Q: The target is a TfoX domain-containing protein from Xanthomonadales, possibly just one domain of it: MLWQPAVRRSTMATGRDFVDHVIEQSGLAARLSARSMFGEYALYLDETLVGYCADNSLYAKYVPQTAAVLEGLPRQPLYPGSKPHALLDELLDEPQRLRELLLALHARLPPPVPRAASRGQRGARGPRR

The starting design is an 83-residue minibinder: SNVDFDELFAQVPGVLVFALEEGKNLQIWEIKNAKGEIYFAMYLQERPDILYLQLPSGTVKEIRIGNKQEQRDAVELMKVIMR

Predicted starting complex, target first:
Amino acid sequence: MLWQPAVRRSTMATGRDFVDHVIEQSGLAARLSARSMFGEYALYLDETLVGYCADNSLYAKYVPQTAAVLEGLPRQPLYPGSKPHALLDELLDEPQRLRELLLALHARLPPPVPRAASRGQRGARGPRR
Amino acid sequence: SNVDFDELFAQVPGVLVFALEEGKNLQIWEIKNAKGEIYFAMYLQERPDILYLQLPSGTVKEIRIGNKQEQRDAVELMKVIMR
Repeated sequence: MLWQPAVRRSTMATGRDFVDHVIEQSGLAARLSARSMFGEYALYLDETLVGYCADNSLYAKYVPQTAAVLEGLPRQPLYPGSKPHALLDELLDEPQRLRELLLALHARLPPPVPRAASRGQRGARGPRR
Repeated sequence: SNVDFDELFAQVPGVLVFALEEGKNLQIWEIKNAKGEIYFAMYLQERPDILYLQLPSGTVKEIRIGNKQEQRDAVELMKVIMR
């Protein structure tokens, strides 16, 4: 068993300095944290996984709940044949947009808490994936 | 050598499965145990007989999954590791 992080770092690693830069630019340092993930990083806003850093770039995965929030951003697969993800790197120079995007992702990713303030019916159409 | 990861991870209690895919070549799961501790699992097509498990400490273990017996053993090992 010879898996070595250093071998992976030459091709698929993210530096902690890049992660620190993302957190700084977000303006959310009290709430945004990173966990190591095989030489890359998973990003959590509070306890919600909102994105990840891979190969020193910032990404968000497309899911039905967040696709509209990610509209207009470049789509880039990490590897040929992989599903495309939203590439967020341009937002690193636009801190207000980055913060607003991460908060919008956070608001949509946890399942909504059911509330009595509904329009009646309904309604329980199965959520879309 | 084909592994049914849905079946494999269903046998690990307290697992919350998240997939991060890079096509057929890379799959990553987030696995949260009953205590809320976060593990990541990774599968690489180039190493089809190995499942990588990253512990909350950051330590990475290589777990053999190359045949049905090894897959059964992997499930029991992960139960012990993840409590």

Where do they meet?

A: The binder's strands lie against target strand residues including M37, Y44 and Y52, and loop residues including W3, F38 and Y79. Every structure and change in binding described here is predicted rather than measured.

Q: What does E30N do, in the binder's second strand?

A: Computed binding stays about level. Glutamate hydrogen-bonds to target Y44 and rests against it. The shorter, neutral asparagine keeps just the hydrogen bond in a shifted pose, so the charge seems dispensable here.

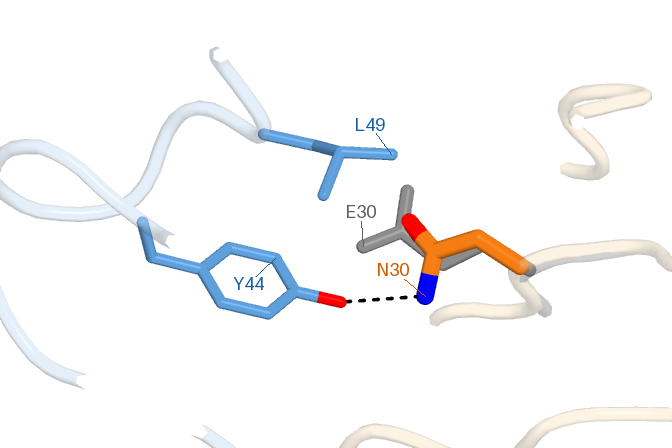
E30N beside target Y44 and L49, with the old side chain gray, the new one orange and target residues blue. Throughout, dashed lines are the polar contacts of just the one model drawn; the description keeps to bonds found in a majority of the models.

Q: And Q54I, in the fourth strand?

A: It is predicted to destabilize the complex severely. Glutamine hydrogen-bonds to the backbone of target S36 and F38, which an isoleucine side chain cannot do. That is a plausible cause, though the mutant cannot be placed reliably.

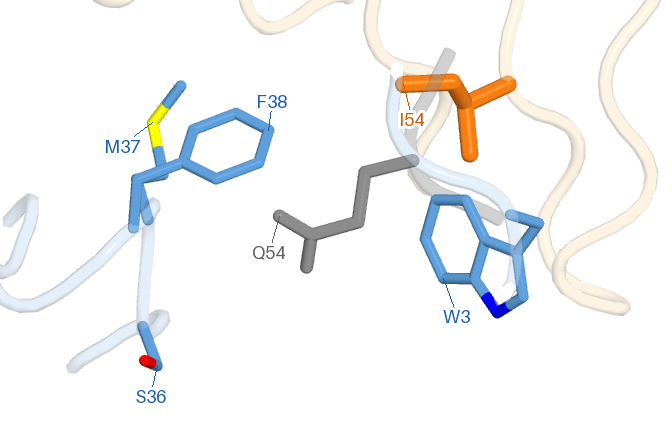
Q54I with target W3, S36, M37 and F38.

Q: How does L20N fare, in the first strand?

A: The predicted effect is neutral. Leucine touches target M37, Y52 and H85, whereas asparagine meets S82. The binder resettles, bringing its V17 against target Y52 and its F18 against Y79, which may compensate.

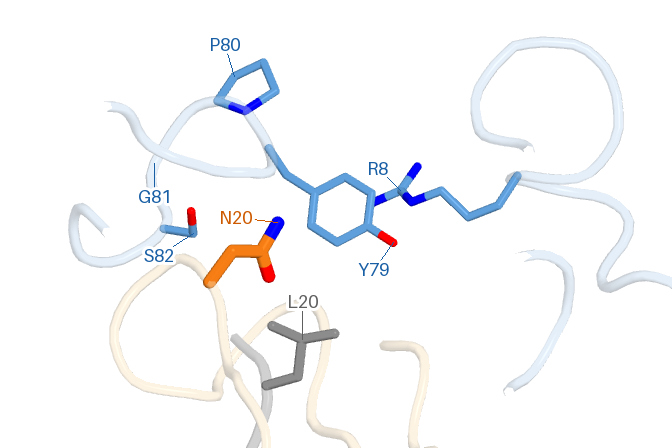
L20N near target Y79, P80, G81 and S82.

Q: What about F40V, in the third strand?

A: Computed binding goes down sharply. The phenylalanine ring nestles against target M37, F38 and A42. Valine is probably too small to cover that hydrophobic patch, and no dependable pose emerges for it.

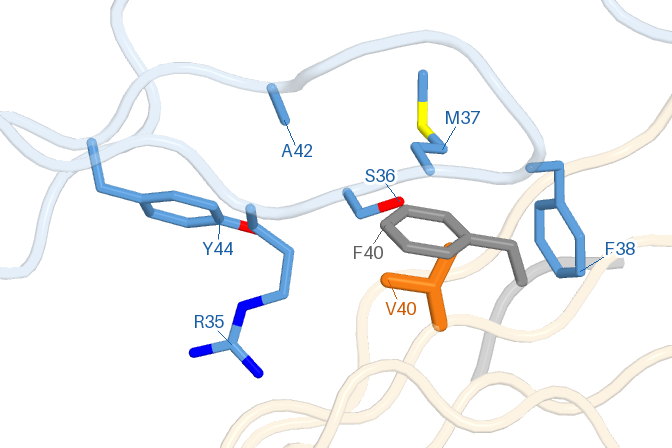
F40V among target M37, F38, A42 and Y44.

Q: And M42Y, along the same strand?

A: This mutant underperforms badly in silico. Both side chains contact target W3 and F38, and contacts are even added elsewhere, so these do not explain the drop. A rigid ring may fit less comfortably than flexible methionine.

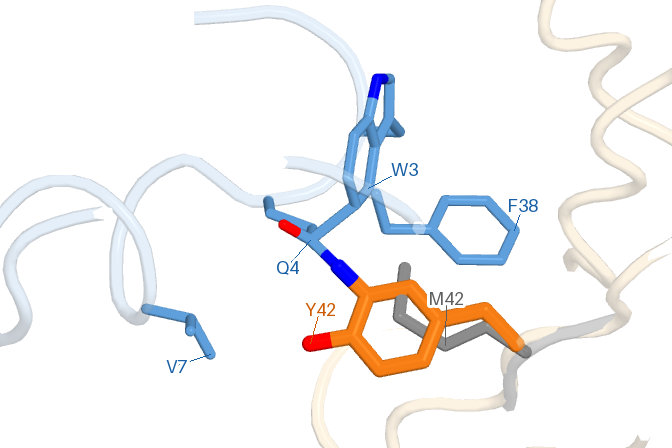
M42Y with target W3, Q4, V7 and F38.

Q: What happens with the loop mutation N25V?

A: Affinity is expected to stay much the same. Asparagine only grazes target P80, and valine finds no lasting partner. The pose moves, but there is apparently little at this position to lose.

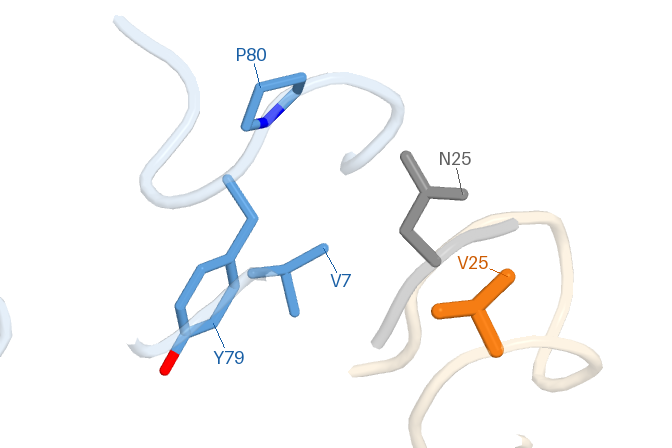
N25V near target V7, Y79 and P80.

Q: Back at position 20, what does L20A do?

A: It ties with the starting design in silico. Leucine's packing against target M37, Y52 and H85 gives way to a faint brush with G81 and S82 as the binder moves. Bulk here seems unnecessary in this design.

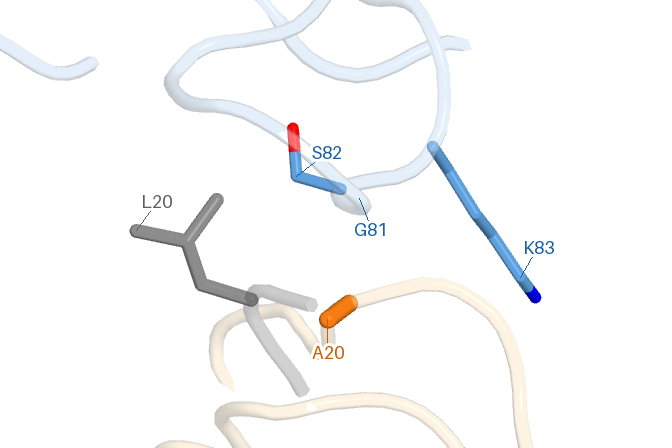
L20A beside target G81, S82 and K83.

Q: And Q54L?

A: The predicted effect is strongly negative. In an altered pose, leucine lies against target M37 and F38, but glutamine's hydrogen bonds to the target backbone are gone. Together with Q54I, this suggests that hydrophobic contact cannot replace the amide.

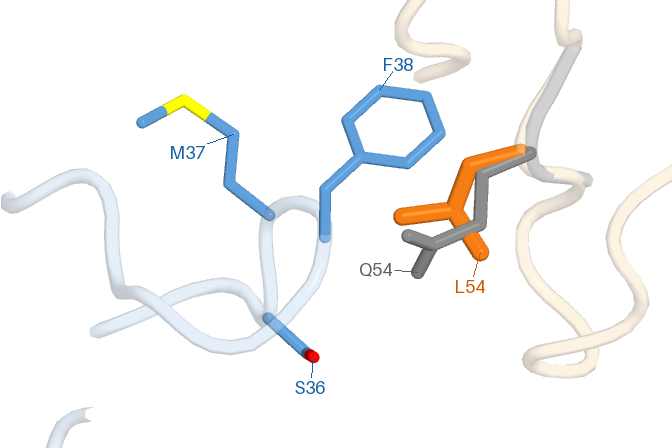
Q54L with target S36, M37 and F38.

Q: What comes of I28L, in the second strand?

A: Computed binding goes up, making this the best design so far. Both isomers touch target M37 and F38, but leucine branches farther from the backbone, which may let the binder sit differently. In the new pose, binder E22 forms a salt bridge with target K83, and binder N25 hydrogen-bonds to the backbone of target P80.

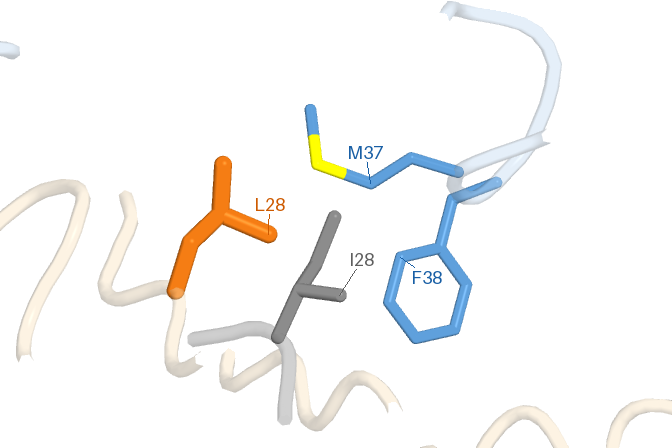
I28L against target M37 and F38.

Q: With I28L carried forward, what does E62F do in the fifth strand?

A: No real change in affinity is expected. Glutamate has no consistent partner, while phenylalanine reaches target M1 and L2. These lie at the chain's tip, which may be too mobile to reward packing.

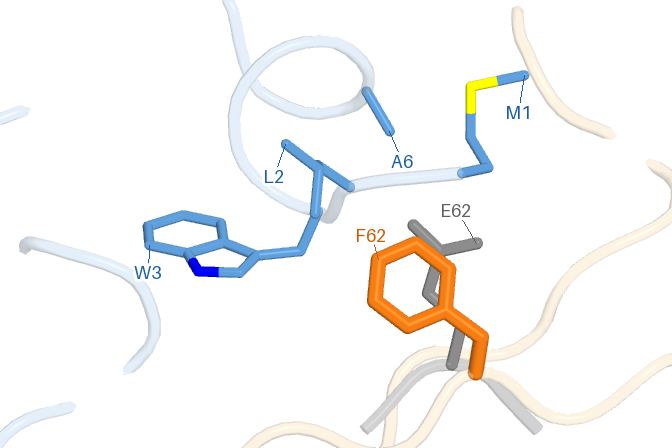
E62F with target M1, L2, W3 and A6.

Q: And P13E, in the loop before the first strand?

A: It is expected to reduce affinity. Proline skims target Q121, and glutamate merely skims A117. The pose changes, however, costing binder E22 its bridge to target K83 and binder Q54 its bond to S36. Proline's rigidity may help position the neighboring strand.

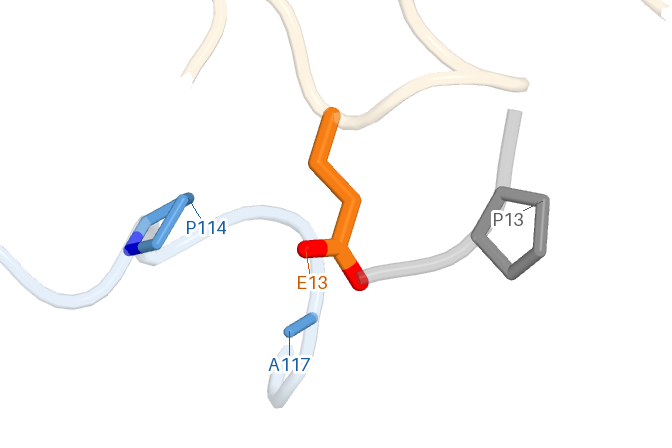
P13E near target P114 and A117.

Q: What if the new leucine is replaced, in L28W?

A: Computed binding holds steady, so leucine stays. Tryptophan retains target M37 and F38 and extends to Y52 and L78. The binder also shifts, losing polar links to target K61 and K83, so gains and losses may cancel.

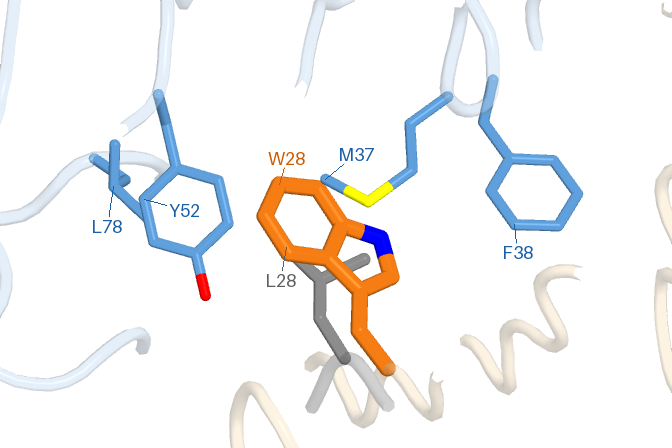
L28W among target M37, F38, Y52 and L78.

Q: How about F18Y, in the first strand?

A: It is predicted to stabilize the complex and is kept. Phenylalanine by now touches target P112, while tyrosine lies along P112, V113 and P114. As the pose adjusts, binder V17 pairs backbone to backbone with target R115, and binder L20 gains backbone hydrogen bonds to target Y52 and K61, though some earlier polar links go. The hydroxyl-bearing ring may suit this loop's mix of proline rings and polar backbone.

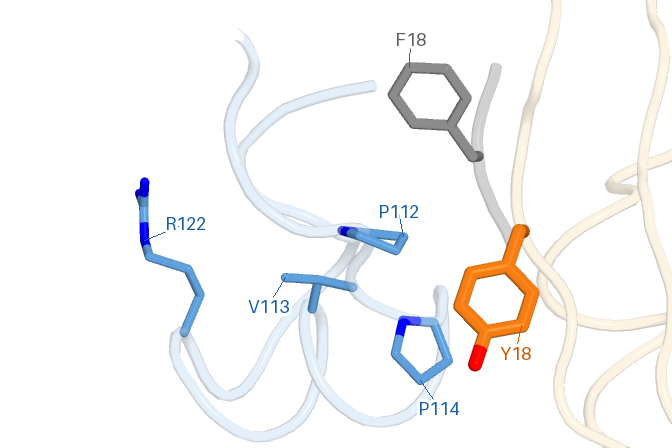
F18Y beside target P112, V113 and P114.

Q: On top of I28L and F18Y, what does the loop mutation E46R do?

A: It makes little difference in silico. Glutamate's hydrogen bond to target Y79 is exchanged for arginine's packing against the same residue. That uncharged partner seems to accept either.

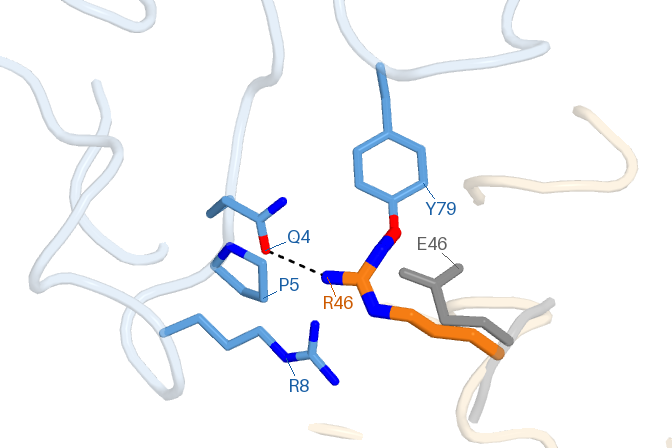
E46R with target Q4, P5, R8 and Y79.

Q: And L20H?

A: Computed binding goes down. Leucine now contacts target L49 and makes backbone hydrogen bonds to target Y52 and K61. Histidine instead bonds to target R115, and binder E22 loses its salt bridge to that arginine. Asparagine and alanine are tolerated in the starting design, so the cost may reflect the newer pose or histidine's particular rearrangement.

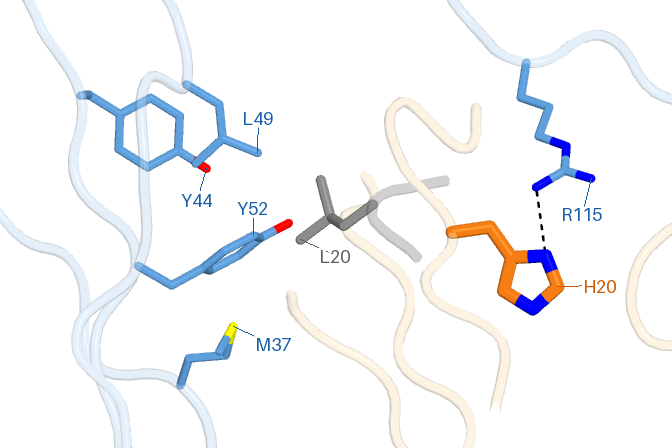
L20H with target L49, Y52 and R115.

Q: What about L16R, in the same strand?

A: Predicted affinity is essentially unchanged. Leucine leans on target P114, while arginine holds no stable contact. Binder E21 switches from target Y52 to Y79, so the interface appears able to adapt.

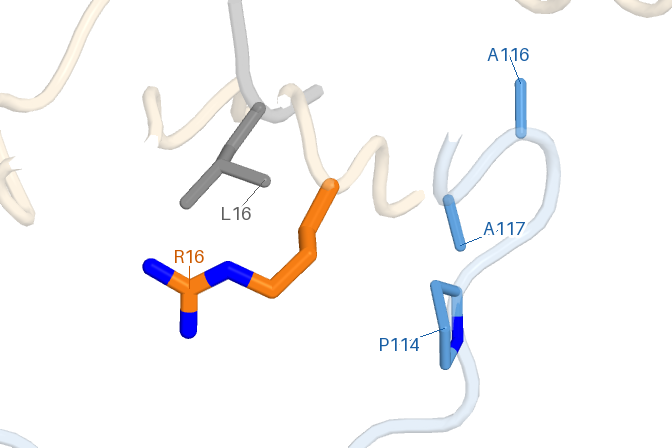
L16R near target P114, A116 and A117.

Q: And A10L, in the first helix?

A: It underperforms the best design so far in silico. Alanine has no regular target contact, and leucine scarcely reaches target A117 and S118. The binder shifts and gains contacts along that loop, but its L20 and E21 lose hydrogen bonds to target Y52. L16R loses these too without penalty, so the contacts leave the cause unclear.

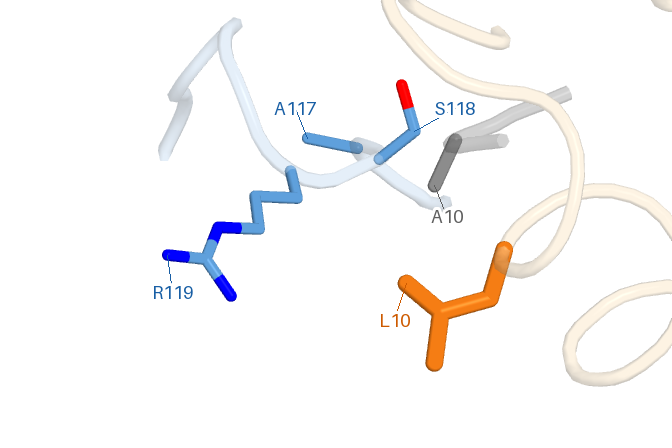
A10L beside target A117, S118 and R119.

Q: What does G23D do, in the loop after the first strand?

A: It is expected to enhance affinity and is carried forward. Glycine makes no persistent contact, whereas aspartate settles against target S82 and K83. Binder E21 gains a salt bridge to target K61, and binder L26 meets target L78. A negative charge may suit this lysine-bearing surface, and replacing glycine may steady the loop.

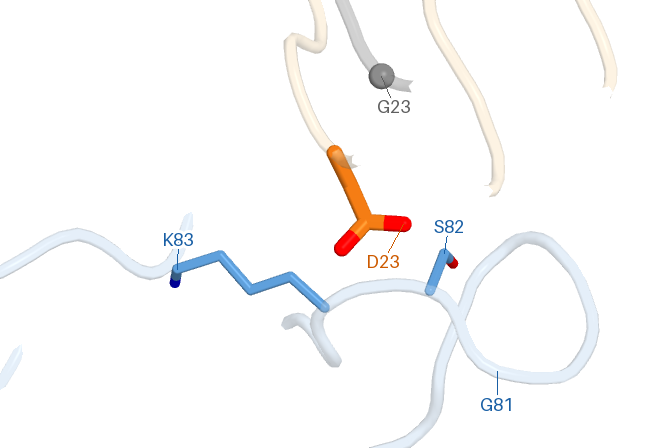
G23D with target G81, S82 and K83.

Q: And L26F, in the second strand?

A: The predicted effect is negligible, and leucine remains. Phenylalanine keeps leucine's contacts with target L78 and Y79 and adds S82, while binder N25 trades packing against target G81 for Y79. Leucine apparently covers enough already.

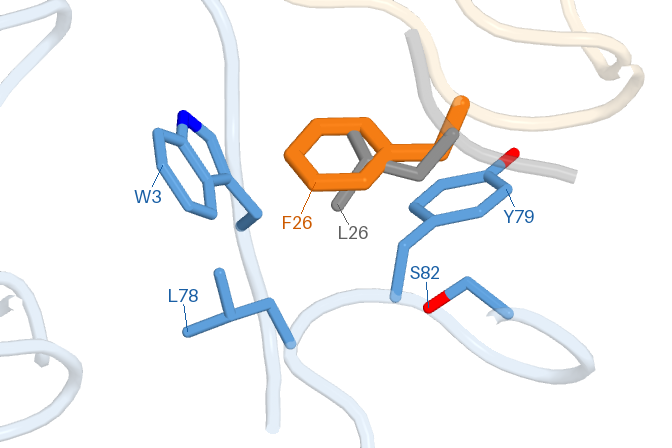
L26F among target L78, Y79 and S82.

Q: Which design is best overall?

A: The one carrying I28L, F18Y and G23D, which far outperforms the start in silico and has a confidently modelled interface: SNVDFDELFAQVPGVLVYALEEDKNLQLWEIKNAKGEIYFAMYLQERPDILYLQLPSGTVKEIRIGNKQEQRDAVELMKVIMR

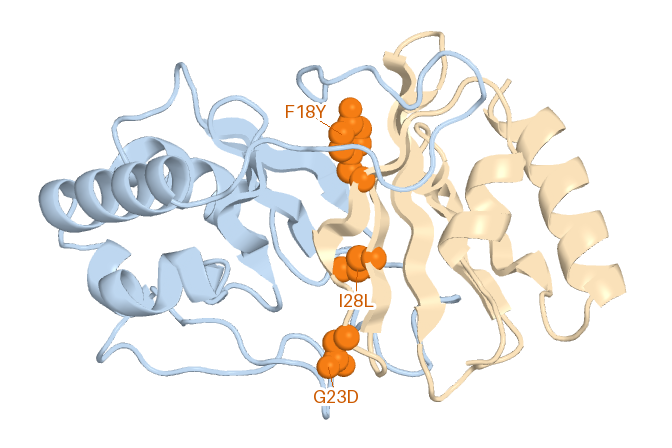
The whole final complex, with the target pale blue, the binder pale orange and the side chains from F18Y, G23D and I28L as orange spheres.

Q: So what does this target want from a binder?

A: The predictions favor hydrophobic cover around target M37 and F38, with leucine at binder position 28 (tryptophan does about as well), phenylalanine at 40 and methionine at 42. Beside these, they favor glutamine at 54, whose amide can bond to the target backbone.

Along the binder's first strand and the following loop, they favor tyrosine at 18 against target P112 to P114, and aspartate at 23 against target S82 and K83. Backbone hydrogen bonds at binder V17 and L20 accompany these, as do salt bridges from binder E21 and E22 to target K61 and R115, respectively.

The predictions argue most strongly against valine at binder position 40, tyrosine at 42, and leucine or isoleucine at 54. They also disfavor histidine at 20, and P13E and A10L, although those last two hardly touch the target. Larger aromatic side chains at 26 or 62 add contact without improving computed binding.